The target is lipoprotein LpqH from Mycobacteriaceae.

Target sequence: MPPGTAQVTINDHALPETHAVKCVPMGSLTAVTTGDSAVGTNAFVSNESALTAKSVNISNLGGFTGSFADGLQGAAGVTLQGYTYTIRGRAEGFDTDNASLRAVGTFTIKVAC

Starting nanobody, numbered sequentially along its chain: QVQLVESGGGLVQAGGSLRLSCTASGRTDGILLYAWFRQAPGKEREFLATVLVKSGFTYYMDSVKGRFTISRDKGKNTVYLQMDSLKPEDTAVYYCTALVWTRNPRLYWGQGTQVTVSS

This is the structural model for those sequences.
């Protein structure tokens, strides 16, 4: 993938490629964002020992809003090939258009930093 | 749109402790994390520790792990850095930062507070 691009899939529904991508390194932790807080994702990954995902937040993508938090809810794995992160897992949340409907959202977030 | 003000810096002897505070104001709703950096004379800025706002997850660089503790007071938009077992090598200007989630995310920086550790 070209640097500065992302592809997000929510509940097996691939969303359009986006260039609203930012990767912010902080020591062994990297913050990875797509879009913004209204429509987007953010993720925090660590390479302190093994490459791990610490959290993923999904705002209003594919009709889903929810999160994974390591040790609290959901599950995620992360791989890095070249400069492309692939963050895959499941988040707990709700249907964005009907917040009373709890849902699990599967996600695949590919981000080329 | 986010202002960060640090306090609590000063002079302390080796082996001593200090607690830094940082208060955020302005448009704080979009803050994803707070972090502490420092910059010693003649060196590049060094990331030290972070806390994620939503989950409370904390992460520390090895150089400060076990000696420094980051925490926050959710009700007051305040983040702290408790620094114990201070060494002369910890002498630096310490910066509070916040990462704000917009379409162009950036770290916002305070003006810094001086910490000096004497032997």
């Amino acid at each position: 993938m070209p640097p500065g691009t992302a592809q997000v899939t929510i509940n097996d529904h691939a969303l359009p490629e986006t260039h609203a991508v930012k990767c912010v390194p902080m020591g062994s932790l990297t913050a990875v964002t797509t879009g913004d807080s209204a429509v987007g994702t953010n993720a925090f990954v660590s390479n302190e020992s093994a490459l791990t995902a610490k959290s993923v937040n999904i705002s209003n993508l594919g009709g889903f809003t929810g999160s994974f938090a390591d040790g609290l809810q959901g599950a995620a794995g992360v791989t890095l090939q070249g400069y492309t992160y692939t963050i895959r897992g499941r988040a707990e949340g709700f249907d964005t258009d009907n917040a009373s409907l709890r849902a699990v959202g599967t996600f695949t977030i590919k981000v080329a930093c | 749109q986010v202002q960060l003000v640090e306090s609590g810096g000063g002079l302390v002897q080796a082996g001593g402790s200090l607690r830094l505070s940082c208060t955020a104001s302005g448009r704080t709703d979009g803050i994803l994390l707070y972090a502490w950096f420092r910059q010693a004379p003649g060196k590049e800025r060094e990331f030290l520790a972070t806390v994620l706002v939503k989950s409370g997850f904390t992460y520390y660089m090895d150089s400060v792990k076990g000696r420094f503790t980051i925490s926050r007071d959710k009700g007051k938009n305040t983040v702290y850095l408790q620094m114990d077992s201070l060494k002369p090598e910890d002498t630096a200007v310490y910066y509070c930062t916040a990462l704000v989630w917009t379409r162009n995310p950036r770290l916002y920086w305070g003006q810094g507070t001086q910490v000096t550790v004497s032997s």

Every structure and binding outcome here is computed, not measured.

What does T to S at position 102 do? This CDR3 threonine only brushes the target's G35 and D36.

Prediction: The modelled interaction is essentially unchanged, so the parent sequence stays. Serine makes the same glancing contacts, suggesting that threonine's methyl group adds little.

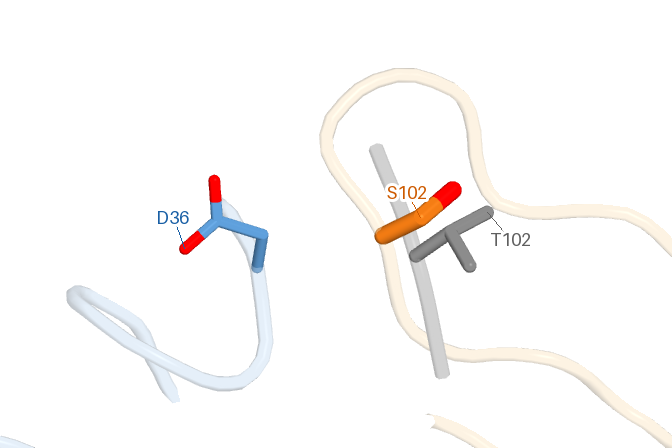
T to S at position 102 near target D36, with the old side chain gray, the new one orange and target residues blue. Throughout, dashed lines are the polar contacts of just the one model drawn; only those that persist from model to model count as bonds in the text.

How about N to Y at position 104 with L to G at position 107? In CDR3, N104 has no lasting target contact, while L107 rests against target V24.

Prediction: The pair is predicted to impair binding severely and is dropped. No reliable bound arrangement emerges. Glycine may loosen the loop or tyrosine may crowd it, but their effects cannot be separated.

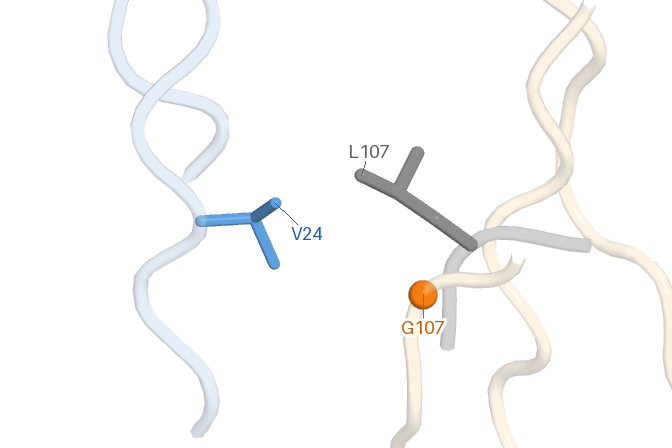
L to G at position 107, with target V24.

What happens with L to S at position 99? This CDR3 leucine also leans on target V24.

Prediction: The candidate is a much poorer predicted binder and is discarded. Its placement on the target is uncertain. Small, polar serine probably cannot supply the hydrophobic contact that leucine makes with this strand.

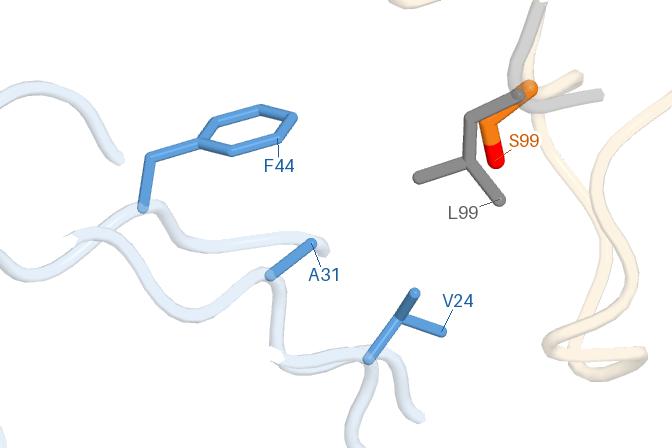
L to S at position 99, laid onto the parent's pose, with target V24, A31 and F44.

And A to P at position 35? This CDR1 alanine makes no consistent contact with the target.

Prediction: The replacement is predicted to stabilize the complex and enters the parent sequence. Proline reaches target M26, so its ring likely adds nonpolar contact that alanine is too small to make.

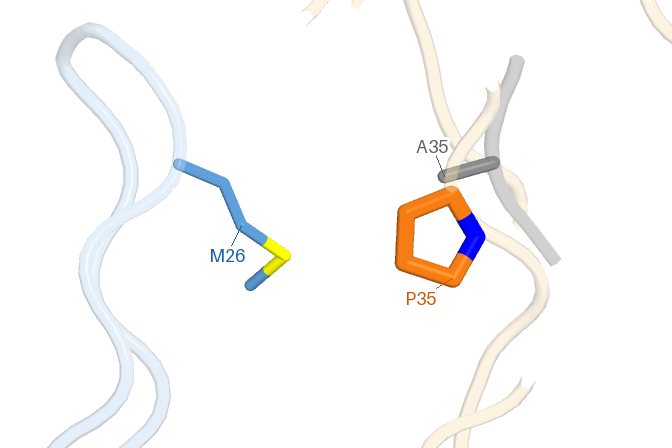
A to P at position 35, with target M26.

What follows from L to V at position 52 with P to Y at position 105? L52 in CDR2 lies against target F44, and P105 in CDR3 against target K22.

Prediction: The modelled interaction gets far weaker, and neither replacement is kept. The nanobody has no dependable docked position. Valine may be too short, tyrosine too bulky, or both.

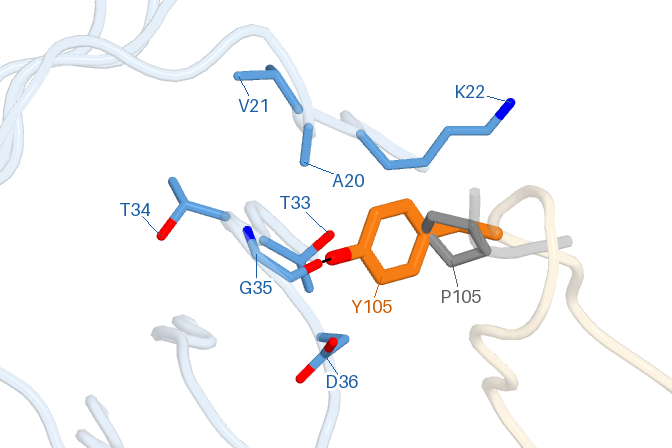
P to Y at position 105, with target A20 to K22 and T33 to D36.

How does F to L at position 57 fare? This CDR2 phenylalanine sits against target K54.

Prediction: It is predicted to improve binding greatly and is carried forward. Leucine meets target A69 and L72 instead, while the nanobody's Y59 gains contact with target K54 and a hydrogen bond to target S46. The smaller side chain seems to suit that nonpolar patch and may give its neighbour room to settle.

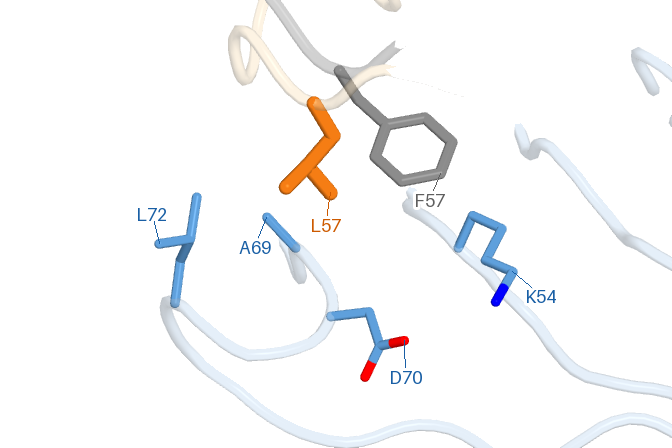
F to L at position 57, with target K54, A69, D70 and L72.

What about L to V at position 32 with L to R at position 52? Both leucines touch target F44, and L32, in CDR1, also touches target N42.

Prediction: Together they are predicted to destabilize the complex sharply, and both are rejected. Valine loses steady contact, arginine hydrogen-bonds to target N42 and S55, and the nanobody's Y59 loses its bond to target S28. The new polar links probably cannot repay the lost hydrophobic cover over F44.

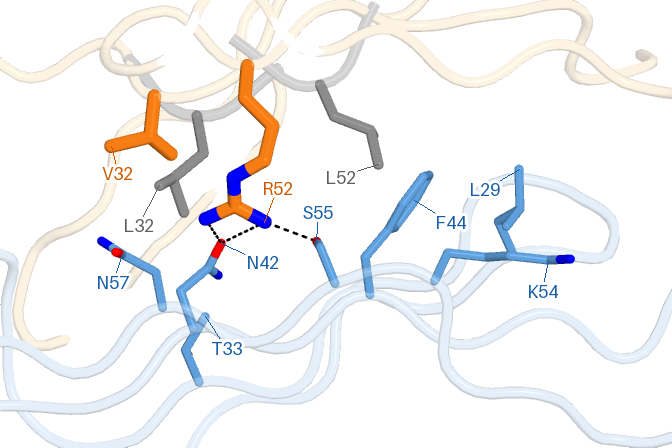
L to V at position 32 and L to R at position 52, with target residues including N42, F44 and S55.

What comes of S to Y at position 55? This CDR2 serine grazes target A69 and L72.

Prediction: Predicted binding stays about level, and serine remains. Tyrosine spreads over target S67, A69, L72 and Q73, hydrogen-bonding to Q73. However, the nanobody's L57 loses target L72, so gains and losses may cancel.

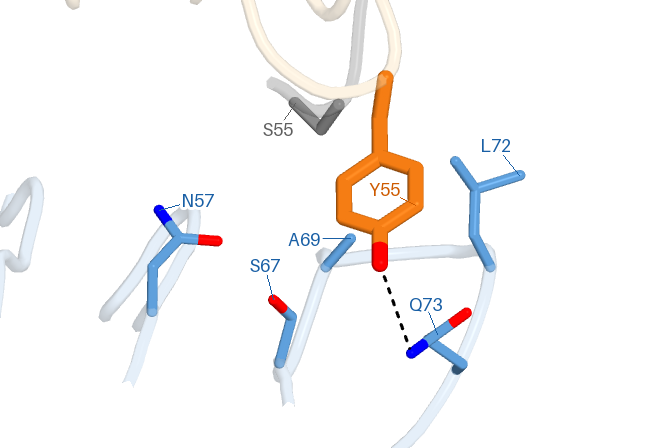
S to Y at position 55, with target N57, S67, A69, L72 and Q73.

Does K to Y at position 54 matter? This CDR2 lysine lies along target N57.

Prediction: The modelled interaction hardly shifts, and the replacement is not adopted. Tyrosine keeps that contact, so the charge appears dispensable. The nanobody's W101 gains hydrogen bonds to the backbone of target S37 and T41, without evident benefit.

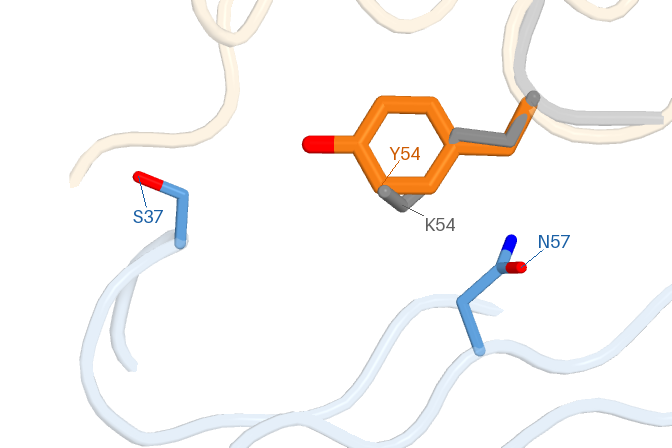
K to Y at position 54, with target S37 and N57.

What do L to E at position 57 and R to N at position 103 do together? L57 touches target A69 and L72, while R103 in CDR3 touches target A20 and D36.

Prediction: This candidate is a poorer predicted binder and is set aside. Asparagine hydrogen-bonds to target D36, but glutamate finds no stable partner. A charge plausibly suits the nonpolar patch badly, though losing arginine could also contribute.

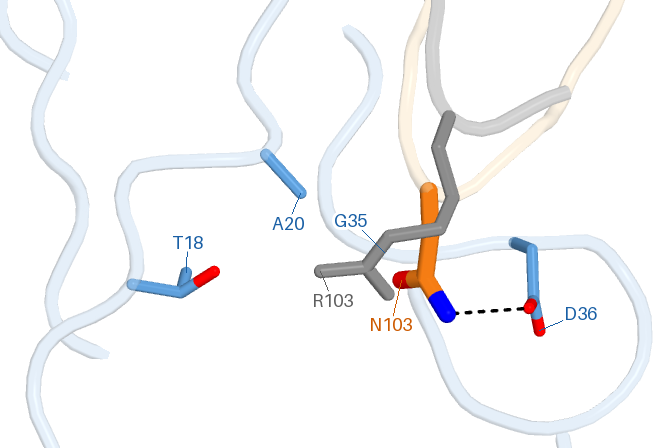
R to N at position 103, with target T18, A20, G35 and D36.

How about L to V at position 33? This CDR1 leucine contacts target M26 and F44.

Prediction: The complex is predicted to be about as stable, so the parent sequence stands. Valine keeps F44 and gives up M26, suggesting that the longer reach is not essential.

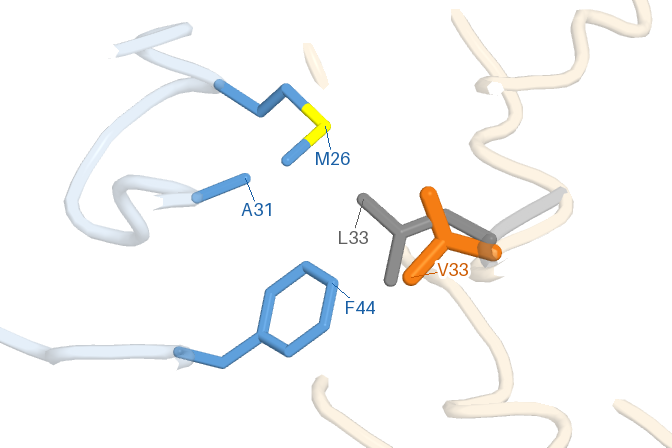
L to V at position 33, with target M26, A31 and F44.

And L to A at position 33 with P to L at position 105? L33 spans target M26 and F44, while P105 now touches target K22 and T33.

Prediction: The modelled interaction gets stronger, and both replacements join the parent sequence. Alanine retains F44, and L105 covers target K22, V24, A31 and T33. The nanobody's L99 also reaches F44, and its T102 forms a backbone hydrogen bond with target S37. Broader nonpolar contact is a plausible reason, but credit belongs to the pair.

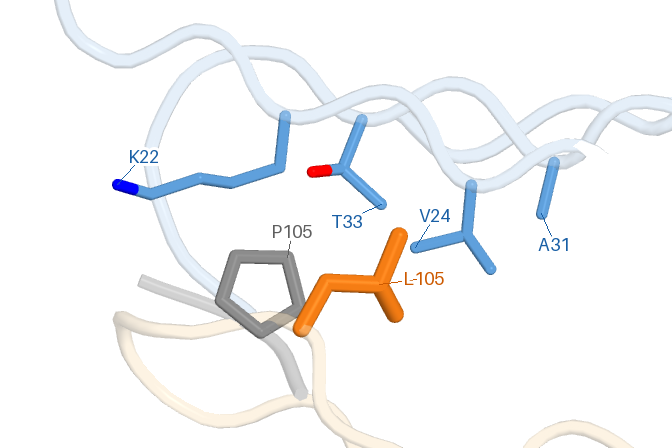
P to L at position 105, with target K22, V24, A31 and T33.

What does Y to H at position 59 bring? This CDR2 tyrosine hydrogen-bonds to target S28 and S46 and touches target L29 and K54.

Prediction: Modelled binding is much the same, and tyrosine stays. Histidine keeps S28 and L29 but trades S46 and K54 for target E48. Either polar ring seems adequate.

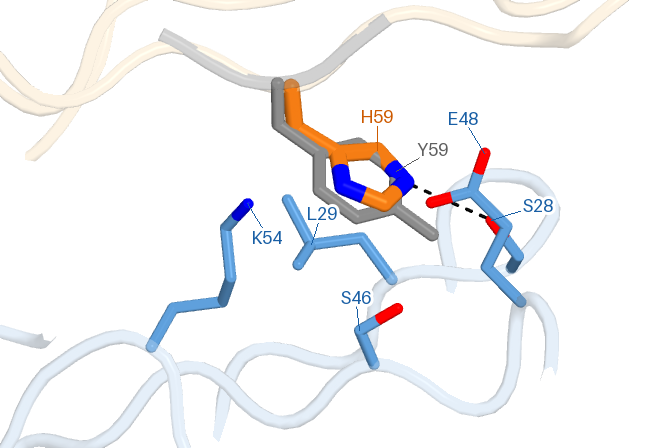
Y to H at position 59, with target S28, L29, S46, E48 and K54.

How does S to W at position 55 fare? The serine still only skims target A69 and L72.

Prediction: The candidate is a comparable predicted binder and is not retained. Tryptophan covers the same target residues as tyrosine did and hydrogen-bonds to target N57, while the nanobody's L57 loses target D70. Extra bulk here apparently offers no net gain.

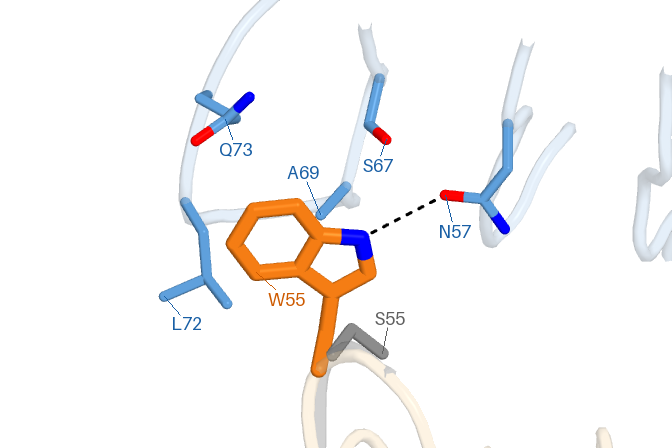
S to W at position 55, with target N57, S67, A69, L72 and Q73.

What about L to R at position 107? This leucine now has only faint contact with target V24 and M26.

Prediction: The replacement is predicted to be roughly neutral and is left out. Arginine lies against M26, and the nanobody's L99 shifts from V24 to M26. Arginine's long carbon chain may stand in for leucine.

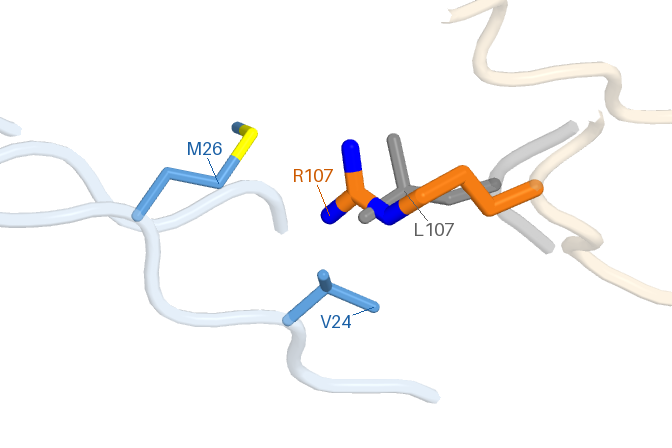
L to R at position 107, with target V24 and M26.

What happens with L to S at position 52 and L to W at position 99? Both leucines contact target F44, and L99 also meets target V24.

Prediction: The combination is predicted to impair binding heavily and is abandoned. No trustworthy binding geometry is found. Serine may leave a gap and tryptophan may overfill its site, but neither is isolated.

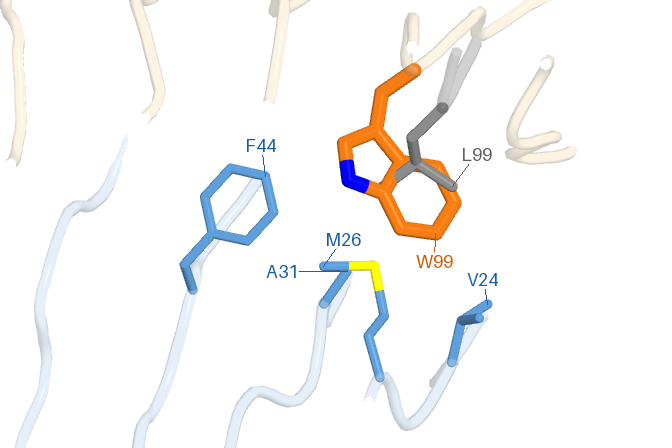
L to W at position 99, with target V24, M26, A31 and F44.

What does T to S at position 102 do in the current parent sequence? The threonine's backbone now hydrogen-bonds to that of target S37.

Prediction: The modelled interaction holds steady, and threonine stays. Serine preserves the bond, as expected for a contact made through the main chain.

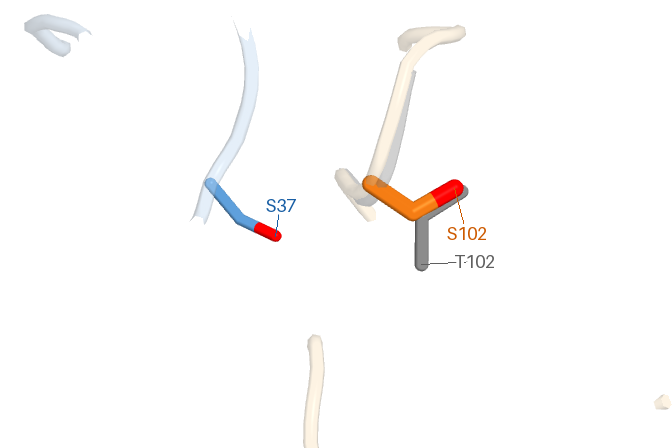
T to S at position 102, with target S37.

The best design carries A33, P35, L57 and L105. It is a far better predicted binder than the starting nanobody, with a confidently modelled interface.

Final sequence: QVQLVESGGGLVQAGGSLRLSCTASGRTDGILAYPWFRQAPGKEREFLATVLVKSGLTYYMDSVKGRFTISRDKGKNTVYLQMDSLKPEDTAVYYCTALVWTRNLRLYWGQGTQVTVSS

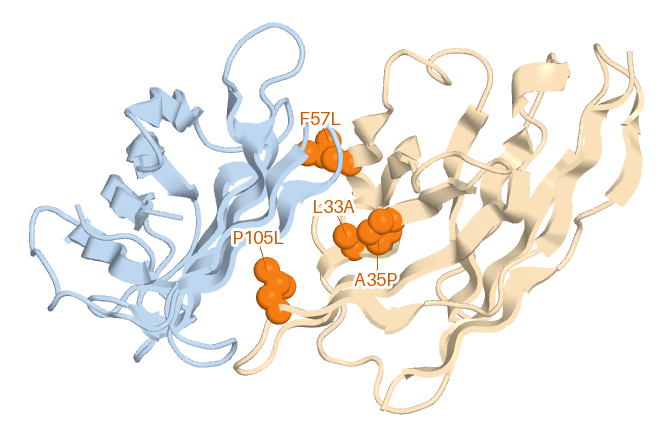
The whole final complex, with the side chains that differ from the start shown as spheres.

The predictions favor a binder that covers the target's V24, M26 and F44 with nonpolar side chains of modest size. Nanobody L32, A33, L52 and L99 gather around F44, while P35 and framework F47 meet M26. Leucine is favored at position 57, facing target A69 and L72, and, in combination with A33, at position 105.

Around this core, nanobody W101 lies across target T33, D36, S37 and G40 to N42, although no candidate tests it. A polar ring at position 59 hydrogen-bonds to target S28. Positions 54, 55, 102 and 107 each accept at least one replacement without predicted gain.

The predictions argue against serine at position 99 and, less directly because those replacements come in pairs, against shortening L32, replacing L52 or putting a negative charge at position 57. Added hydrogen bonds or bulk do not by themselves mean stronger predicted binding.